Mutating a nanobody against a plant RING-type E3 ubiquitin transferase

The surface covered by this nanobody centered on a loop in which hydrophobic residues and a cysteine lie between acidic side chains, with a helix alongside. It belongs to a RING-type E3 ubiquitin transferase from the Euphorbiaceae. All complexes described here were modelled, so every binding outcome is a prediction and none is a measurement.

Target sequence: MDILESQSSEHIEEIFLRLPEELAGVYLEEQQKERHQREQTIRNLPPPLDYDTYKTTTSITECAICLDEFGSGDLCRLLPLCKHIYHFECINQWLLEELTCPICRSPIVNP

Starting nanobody (VHH): DVQLVESGGGLVQPGGSLRLSCAASESFFRGSAMAWYRQGPGEQRELVAVIGTKGKIKYADSVKGRFTISRDNAKNMVYLLMSNLRPEDTAVYYCNRYLGGPWGQGTQVTVSS

Predicted starting complex, target first:
């Protein structure tokens, strides 16, 4: 199928309208597969740890997503490639939308 | 699902005050530090003020003591109270997440006698 040849949103929308049931089914399955792959990538990241674990090895003292300081007992996630640190809840919400570091804008893992 | 609407700009005399408002969708606002930026004629967009989810605030040096940023988490609103306005504050003011996202139309502030 050559829906991928166009890659324009107009062509994708046009094809979706012409073959609604079969093409809609394929499109929805692909969206679900992409979501599951994103969630699997997040689950495979190193587990979040207490900020106190990182305190002596990083100069970062605040989460850039929410702009609040890290406190003792805060669960944090360190991104493995760039080593930037965020509150666990903050970065997980970010990663559900985009698998990049908020500061670096680089991918969080290599493909 | 990201929407930002800035409002409250206008023409004001030097020394005057304006209050800008920013309405954001919940998904854009929730959990994020929010900021005001401005872009004057022929200039790059610059950070004016930022406010964290728990109320931590940082200001550009040029506006400290004159501008106040605030947020209402229940209404998904961010505000910028501008006092003692000067001609150099003339700009289009934009609201966004501190870490960025799509930009709204902005709201024009013009300070002129």
């Amino acid at each position: 199928m050559d829906i991928l040849e166009s890659q324009s949103s107009e062509h994708i929308e046009e094809i979706f309208l012409r073959l609604p049931e079969e093409l809609a089914g394929v499109y929805l399955e692909e969206q679900q597969k992409e979501r599951h792959q994103r969630e699997q990538t997040i689950r495979n990241l190193p587990p979040p740890l207490d900020y106190d674990t990182y305190k002596t090895t990083t100069s970062i003292t605040e989460c850039a997503i929410c702009l609040d300081e890290f406190g003792s007992g805060d669960l944090c996630r360190l991104l493995p490639l760039c080593k930037h640190i965020y509150h666990f809840e903050c970065i997980n919400q970010w990663l559900l939308e985009e698998l990049t570091c908020p500061i670096c804008r680089s991918p969080i893992v290599n493909p | 699902d990201v929407q930002l609407v800035e409002s409250g700009g206008g023409l004001v005399q030097p020394g005057g005050s304006l209050r800008l408002s920013c309405a954001a969708s919940e998904s854009f606002f929730r959990g994020s530090a929010m900021a005001w930026y401005r872009q004057g004629p022929g200039e790059q967009r610059e950070l004016v003020a930022v406010i964290g989810t728990k109320g931590k605030i940082k200001y550009a040096d040029s506006v400290k003591g004159r501008f106040t940023i605030s947020r209402d988490n229940a209404k998904n609103m961010v505000y910028l109270l501008m006092s003692n306005l000067r001609p150099e504050d003339t700009a289009v003011y934009y609201c966004n997440r501190y870490l960025g996202g799509p930009w709204g139309q902005g709201t024009q502030v013009t300070v002129s006698s």

Residues are numbered sequentially along each chain, without an antibody numbering scheme. At the outset, the binder's CDR1 met target Ile65 and Cys66, its CDR2 ran along Cys66 to Glu69 and also reached Glu62, and its CDR3 touched Ala64, Ile65, Leu67 and Arg105. Each mutant was compared with the parent sequence, meaning the best design up to that point.

1. L99W changed a CDR3 leucine that rested on target Ala64 and Ile65 and hydrogen-bonded through its backbone to Arg105. Predicted affinity decreased. The tryptophan hydrogen-bonded to the Ala64 backbone and lay against Ala64 and Ile103, but the Ile65 and Arg105 contacts were gone. The indole was probably too large to sit where leucine had.

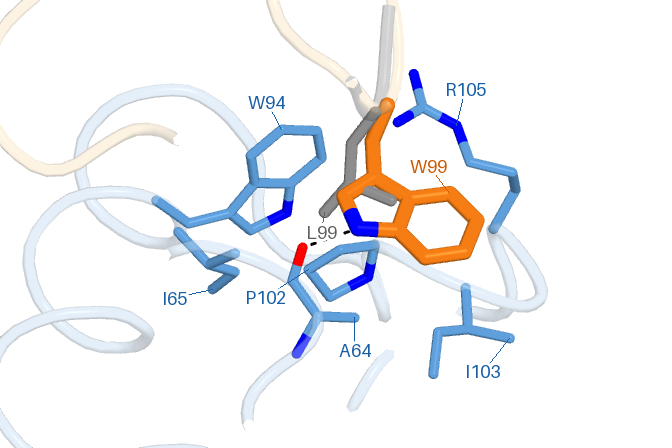
L99W near target Ala64, Ile65, Ile103 and Arg105, with the old side chain in gray, the new one in orange and target residues in blue. In every panel, a dashed line is a polar contact in that particular model; the text follows the consensus of the predictions, so the two can differ.

2. A33P, T53N and R97Y were combined. Binder Ala33 (CDR1) and Thr53 (CDR2) had made backbone-to-backbone hydrogen bonds with target Ile65 and Cys66, respectively, and both lay against Cys66. Thr53 also bonded to Asp68, while Arg97 (CDR3) grazed Trp94 and Glu97. The mutant underperformed in silico. The binder shifted, with Asn53 now bonding to the Ile65 backbone, Tyr97 finding no steady partner and Lys56 losing its salt bridge to target Glu69. Pro33 touched Ile65 without the hydrogen bond, plausibly because proline has no amide hydrogen, although any of the mutations could have contributed to the decline.

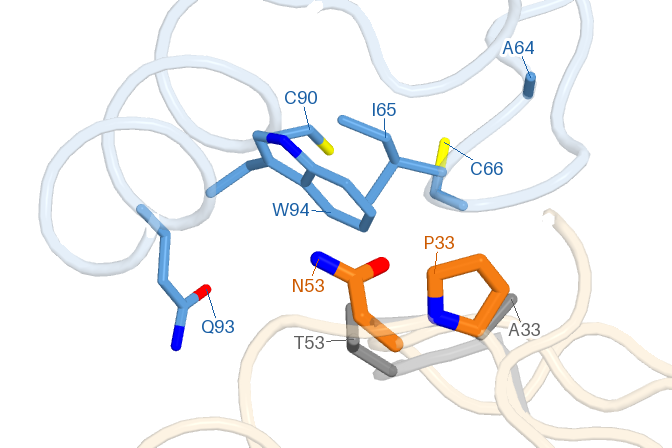
T53N and A33P near target Ile65 and Cys66, with the old binder laid onto the new pose.

3. K58R replaced a CDR2 lysine that formed a salt bridge with target Glu62. Predicted affinity stayed about level, and the parent sequence was retained. Arginine made the same bridge, suggesting that either positive side chain can serve here.

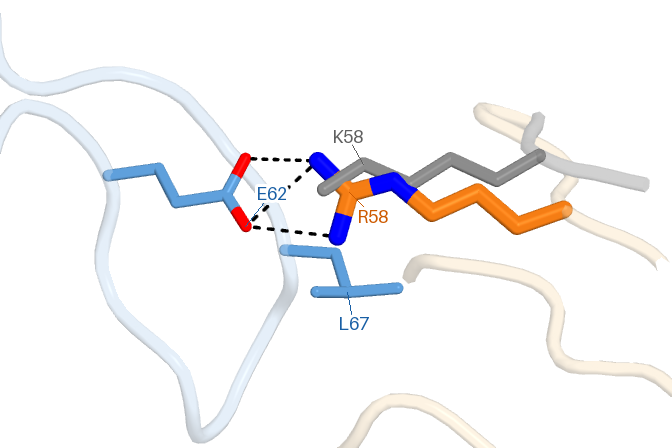
K58R beside target Glu62 and Leu67.

4. F28L, K54G and I57T came together. Binder Lys54, in CDR2, had leaned on target Asp68, whereas Phe28 (CDR1) and Ile57 (CDR2) had no steady contact. The modelled interface was essentially unchanged, and the mutations were not kept. Gly54 only brushed Asp68, and the other two positions remained unengaged, so these side chains seemed to contribute little in this parent.

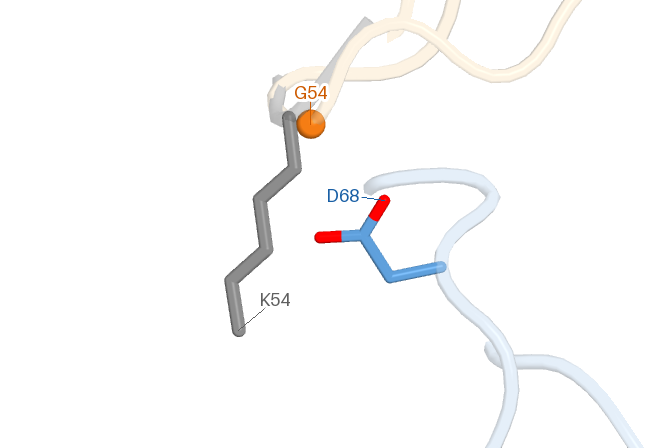
K54G next to target Asp68.

5. S32N altered a CDR1 serine in faint contact with target Ile65 and Cys66. This mutant outperformed the parent sequence in silico and took its place. The asparagine merely skimmed Ile65, so the contacts do not explain the gain.

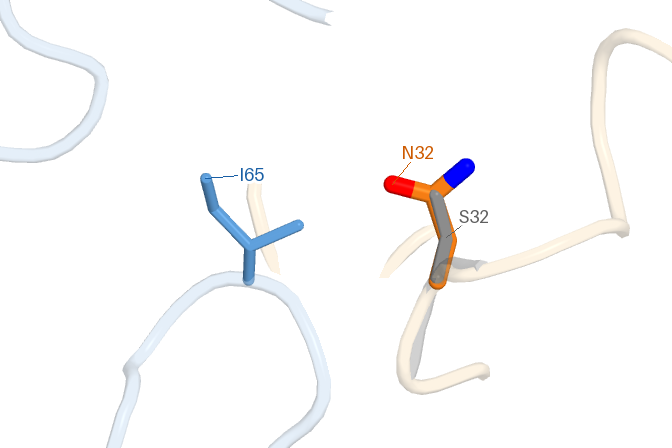
S32N next to target Ile65.

6. N32V, K54Y and R97I replaced binder residues that grazed target Ile65, rested on Asp68 and grazed Trp94, respectively. Predicted affinity decreased sharply. No reliable binding pose emerged, and with polar side chains exchanged for more hydrophobic ones in all three CDRs, the loss could not be assigned to one mutation.

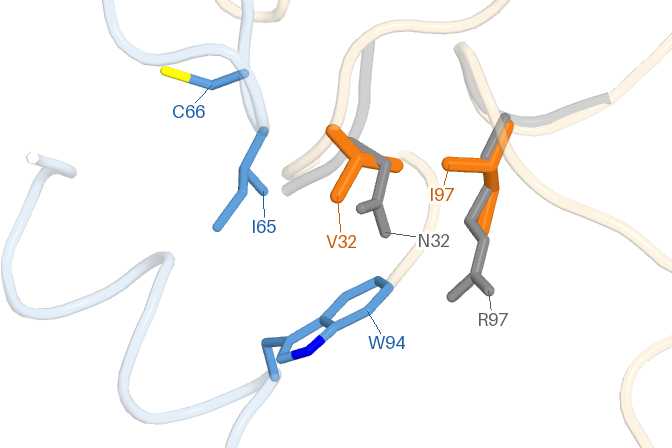
R97I and N32V near target Ile65, Cys66 and Trp94, with the mutant laid onto the earlier design's pose.

7. G31E, A33V and Y98F were applied together. Binder Gly31 (CDR1) had lightly touched target Ile65, Cys66 and Cys90, Ala33 held its backbone bond to Ile65, and Tyr98 (CDR3) lay against Leu67. The modelled interface deteriorated severely, leaving the binder without a trustworthy placement. A new negative charge facing an acidic surface, or a branched side chain crowding the loop, could have been responsible, but neither was tested alone.

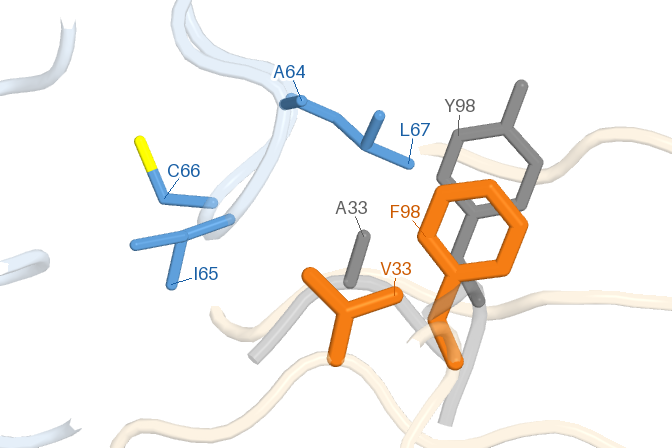
A33V and Y98F beside target Ala64, Ile65, Cys66 and Leu67.

8. G31L added a side chain to the same glycine, with its faint contacts to target Ile65, Cys66 and Cys90. Predicted affinity increased, and the mutant became the parent sequence. Leucine settled against Glu89, Cys90 and Gln93 on the target helix. Binder Ser27 gained a backbone hydrogen bond to Gln93, Arg30 a salt bridge to Glu89 and Ala33 a contact with Leu67, although the Lys56 bridge to Glu69 lapsed. The leucine apparently filled vacant space and extended the interface onto the helix.

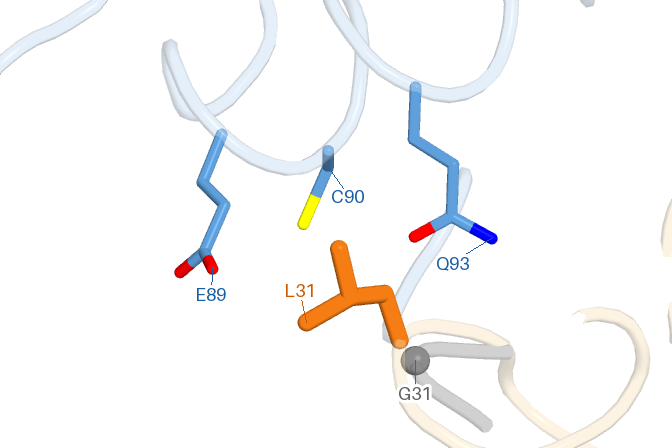
G31L beside target Glu89, Cys90 and Gln93.

9. A33Y replaced the binder alanine that bonded to the backbone of target Ile65 and now touched both Cys66 and Leu67. The mutant underperformed by a wide margin in silico. It could not be placed with confidence, most likely because an aromatic ring has no room where the two backbones approach so closely.

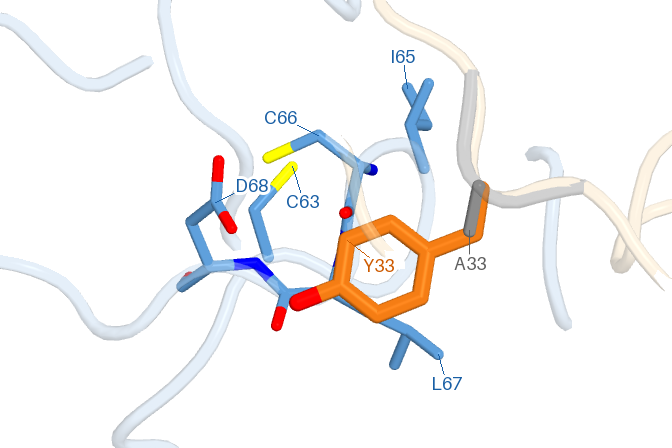
A33Y near target Ile65, Cys66 and Leu67, with the mutant laid onto the earlier design's pose.

10. L31F, N32Y and L99V were introduced at once. Binder Leu31 had covered target Glu89, Cys90 and Gln93, Asn32 had skimmed Ile65, Cys66 and Gln93, and Leu99 had rested on Ala64 and Ile65. The modelled interface improved, and all three passed into the parent sequence. Phe31 stayed on Glu89 and Gln93, Tyr32 pressed against Ile65, and Val99 added Trp94 and Pro102 to the leucine's contacts, keeping the backbone bond to Arg105. Binder Arg97 settled on Trp94 and Lys56 regained Glu69, while the contacts that Ser27, Arg30 and Ala33 had gained with G31L disappeared. Fuller coverage of the hydrophobic patch may explain the gain, but the credit belongs to the set.

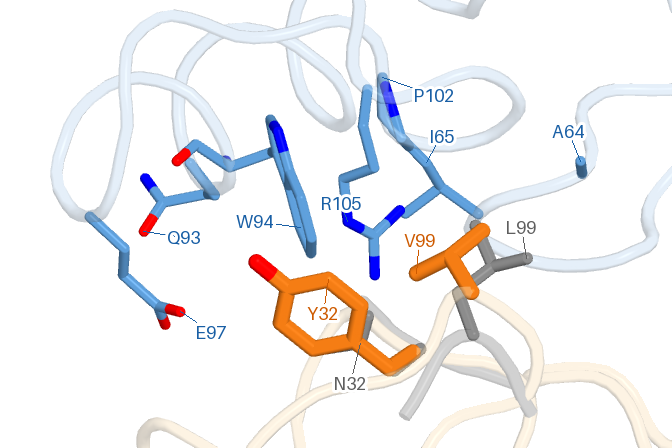
L99V and N32Y among target Ala64, Ile65, Trp94, Pro102 and Arg105.

11. G100E changed a CDR3 glycine that lay just within reach of target Trp94 and Arg105. There was a steep decrease in predicted affinity. Although glutamate might have paired with the arginine, no dependable pose was found. The loop may need glycine's small size or backbone freedom here.

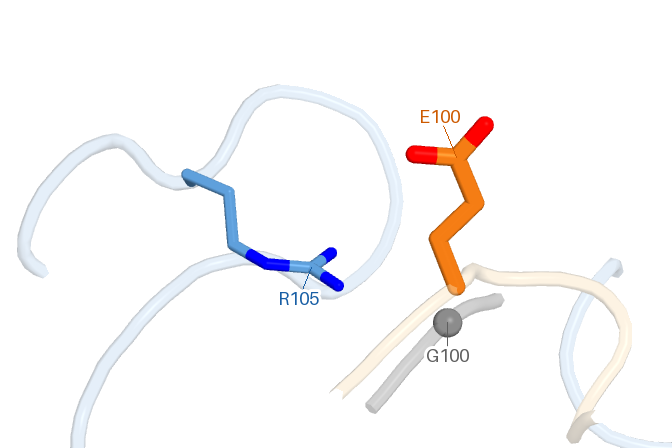
G100E near target Arg105, with the mutant laid onto the earlier design's pose.

12. K56R exchanged a CDR2 lysine that by now bridged both target Glu62 and Glu69. In silico, the mutant roughly matched the parent sequence, which was kept. Arginine preserved both salt bridges and also lay against Glu69, implying that charge mattered more than shape.

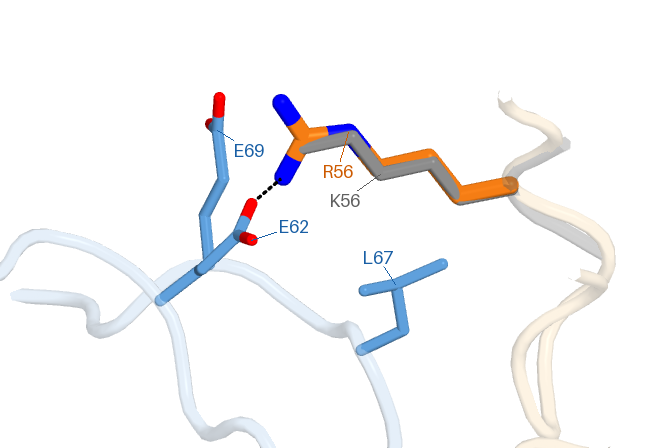
K56R with target Glu62, Leu67 and Glu69.

13. S27G removed a CDR1 side chain in marginal contact with target Glu97. Predicted affinity held steady, and the serine was retained. Glycine was just as loosely engaged, as would be expected at the rim of the interface.

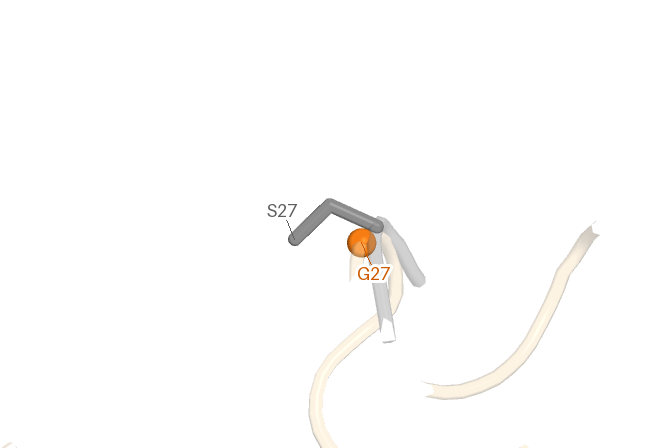
S27G, with no target residue close enough to be drawn.

14. K54D reversed the charge of a binder lysine that, in this parent, both touched target Asp68 and formed a salt bridge with it. The modelled interface deteriorated. Asp54 made a backbone hydrogen bond to Asp68, but the negative charges sat close together, and binder Lys56 lost its bridge to Glu69. Since the earlier mutant containing Gly54 was tolerated, repulsion is a likelier cause than the absence of lysine alone.

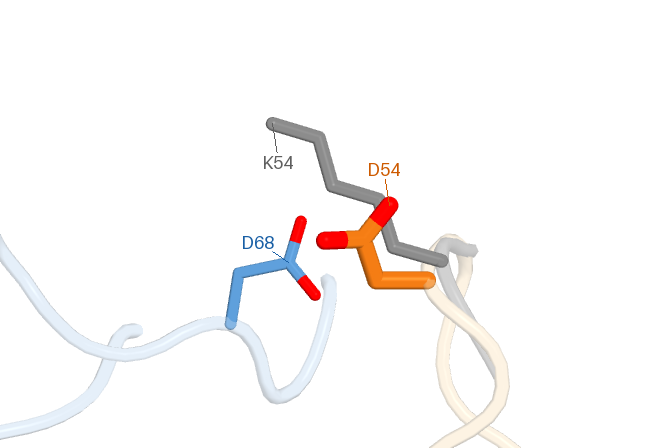
K54D next to target Asp68.

15. V99W replaced the binder valine nestled among target Ala64, Ile65, Trp94 and Pro102. Predicted affinity decreased greatly. Tryptophan again bonded to the Ala64 backbone and reached Ile103, this time keeping the Arg105 bond, but it gave up Ile65, Trp94 and Pro102. Binder Lys54 also lost its bridge to Asp68. Both tryptophan mutants suggest that this hollow suits a compact aliphatic side chain.

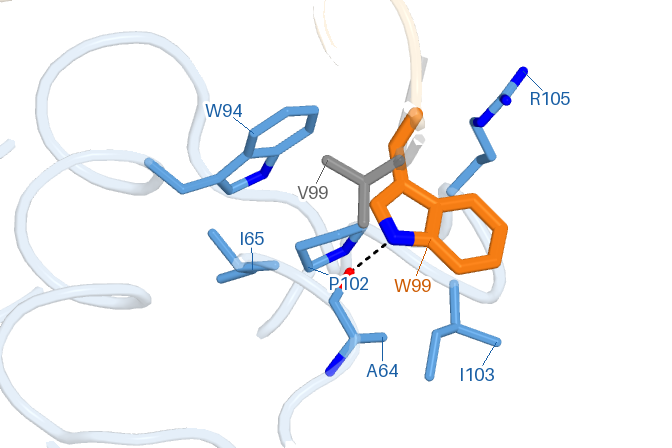
V99W among target Ala64, Ile65, Trp94, Pro102, Ile103 and Arg105.

16. G101F put a ring on a CDR3 glycine that only brushed target Arg105. The mutant underperformed the parent sequence in silico. Phenylalanine did lie against Arg105, so the contacts do not account for the decline, though a less flexible loop is one possibility.

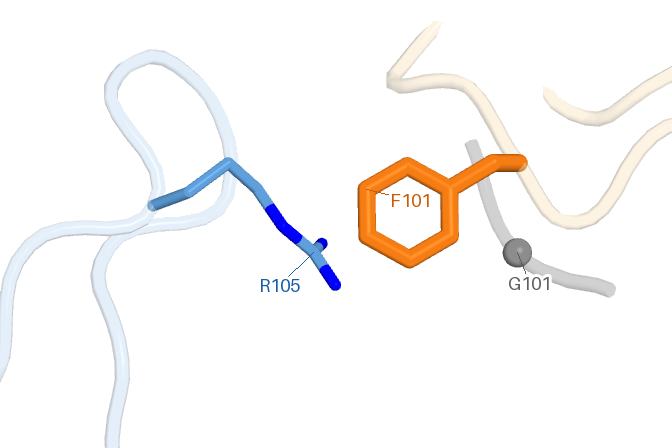
G101F next to target Arg105.

17. G52M enlarged a CDR2 glycine that sat lightly against target Cys66 and Leu67. The modelled interface deteriorated markedly. Methionine took up Leu67, while binder Val50 lost that contact, Thr53 lost its backbone bond to Cys66 and Lys54 lost its bridge to Asp68. New contacts elsewhere, including Phe31 with target Cys90, did not compensate. The side chain probably wedged CDR2 away from the target loop.

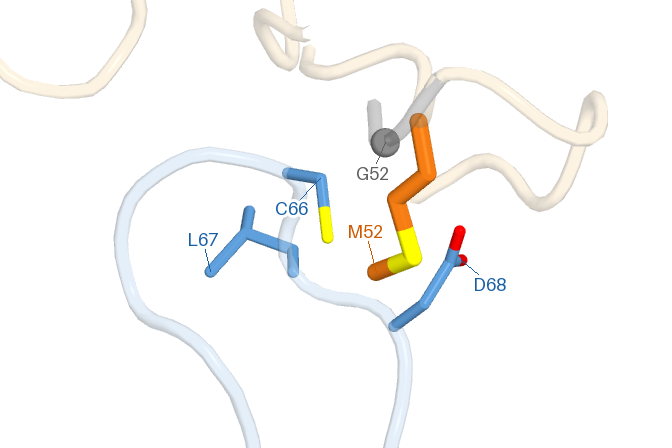
G52M beside target Cys66, Leu67 and Asp68.

18. A33P was tested alone, replacing the binder alanine that bonded to the target Ile65 backbone and touched Cys66. A large decrease in predicted affinity followed, with no credible pose. Proline cannot donate a backbone hydrogen bond and restricts the chain's conformation. Together with A33Y, this suggests that the position needs both a free amide and a small side chain.

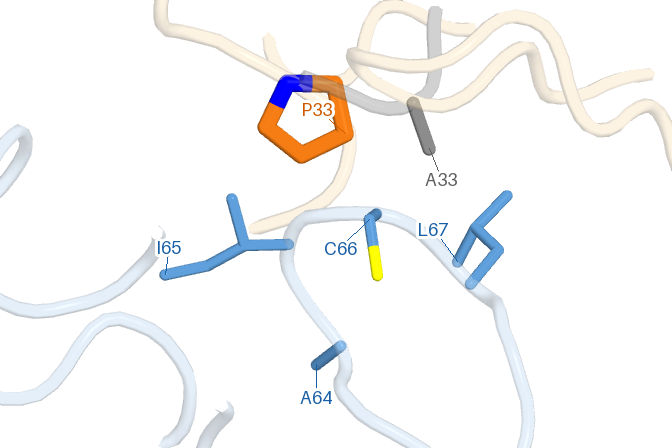
A33P beside target Ala64, Ile65, Cys66 and Leu67.

19. T53I changed the CDR2 threonine that lay on target Cys66 and bonded to its backbone. Predicted affinity decreased. Isoleucine kept both interactions, leaving the cause unclear. The threonine hydroxyl, which reached Asp68 in some other models, may better suit this polar edge.

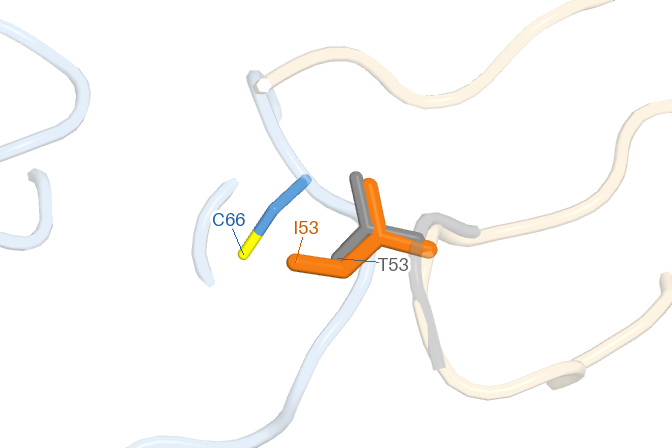
T53I next to target Cys66.

The best design overall was mutant 10, which differed from the start by G31F, S32Y and L99V. It far outperformed the starting nanobody in silico, and its interface was modelled with confidence.

Final sequence: DVQLVESGGGLVQPGGSLRLSCAASESFFRFYAMAWYRQGPGEQRELVAVIGTKGKIKYADSVKGRFTISRDNAKNMVYLLMSNLRPEDTAVYYCNRYVGGPWGQGTQVTVSS

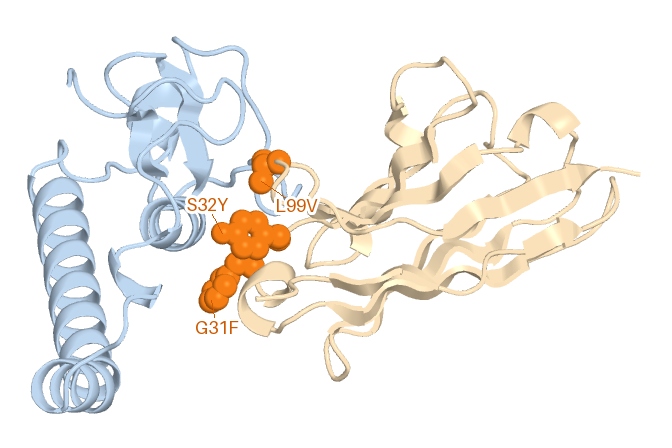
The final complex, with the target in pale blue, the binder in pale orange and the side chains that differ from the start as orange spheres.

For this target, the predictions favored a close backbone fit to Ile65 and Cys66, made by binder Ala33 and Thr53 with a glycine left at position 52. Around that core they favored hydrophobic coverage: leucine or phenylalanine at binder position 31 against the helix at Glu89 and Gln93, and a compact aliphatic residue at 99 among Ala64, Ile65, Trp94 and Pro102. Binder Tyr32 on Ile65, Val50 and Tyr98 on Leu67, and Arg97 on Trp94 and Glu97 completed the modelled interface, though their individual contributions were not isolated. The acidic edge of Glu62, Asp68 and Glu69 was matched by positive side chains at binder positions 54, 56 and 58, with lysine and arginine about equal at the latter two. The predictions disfavored proline or a large ring at 33, bulk at 52, isoleucine at 53, a negative charge at 54, tryptophan at 99, and the glutamate and phenylalanine tried in place of the CDR3 glycines at 100 and 101.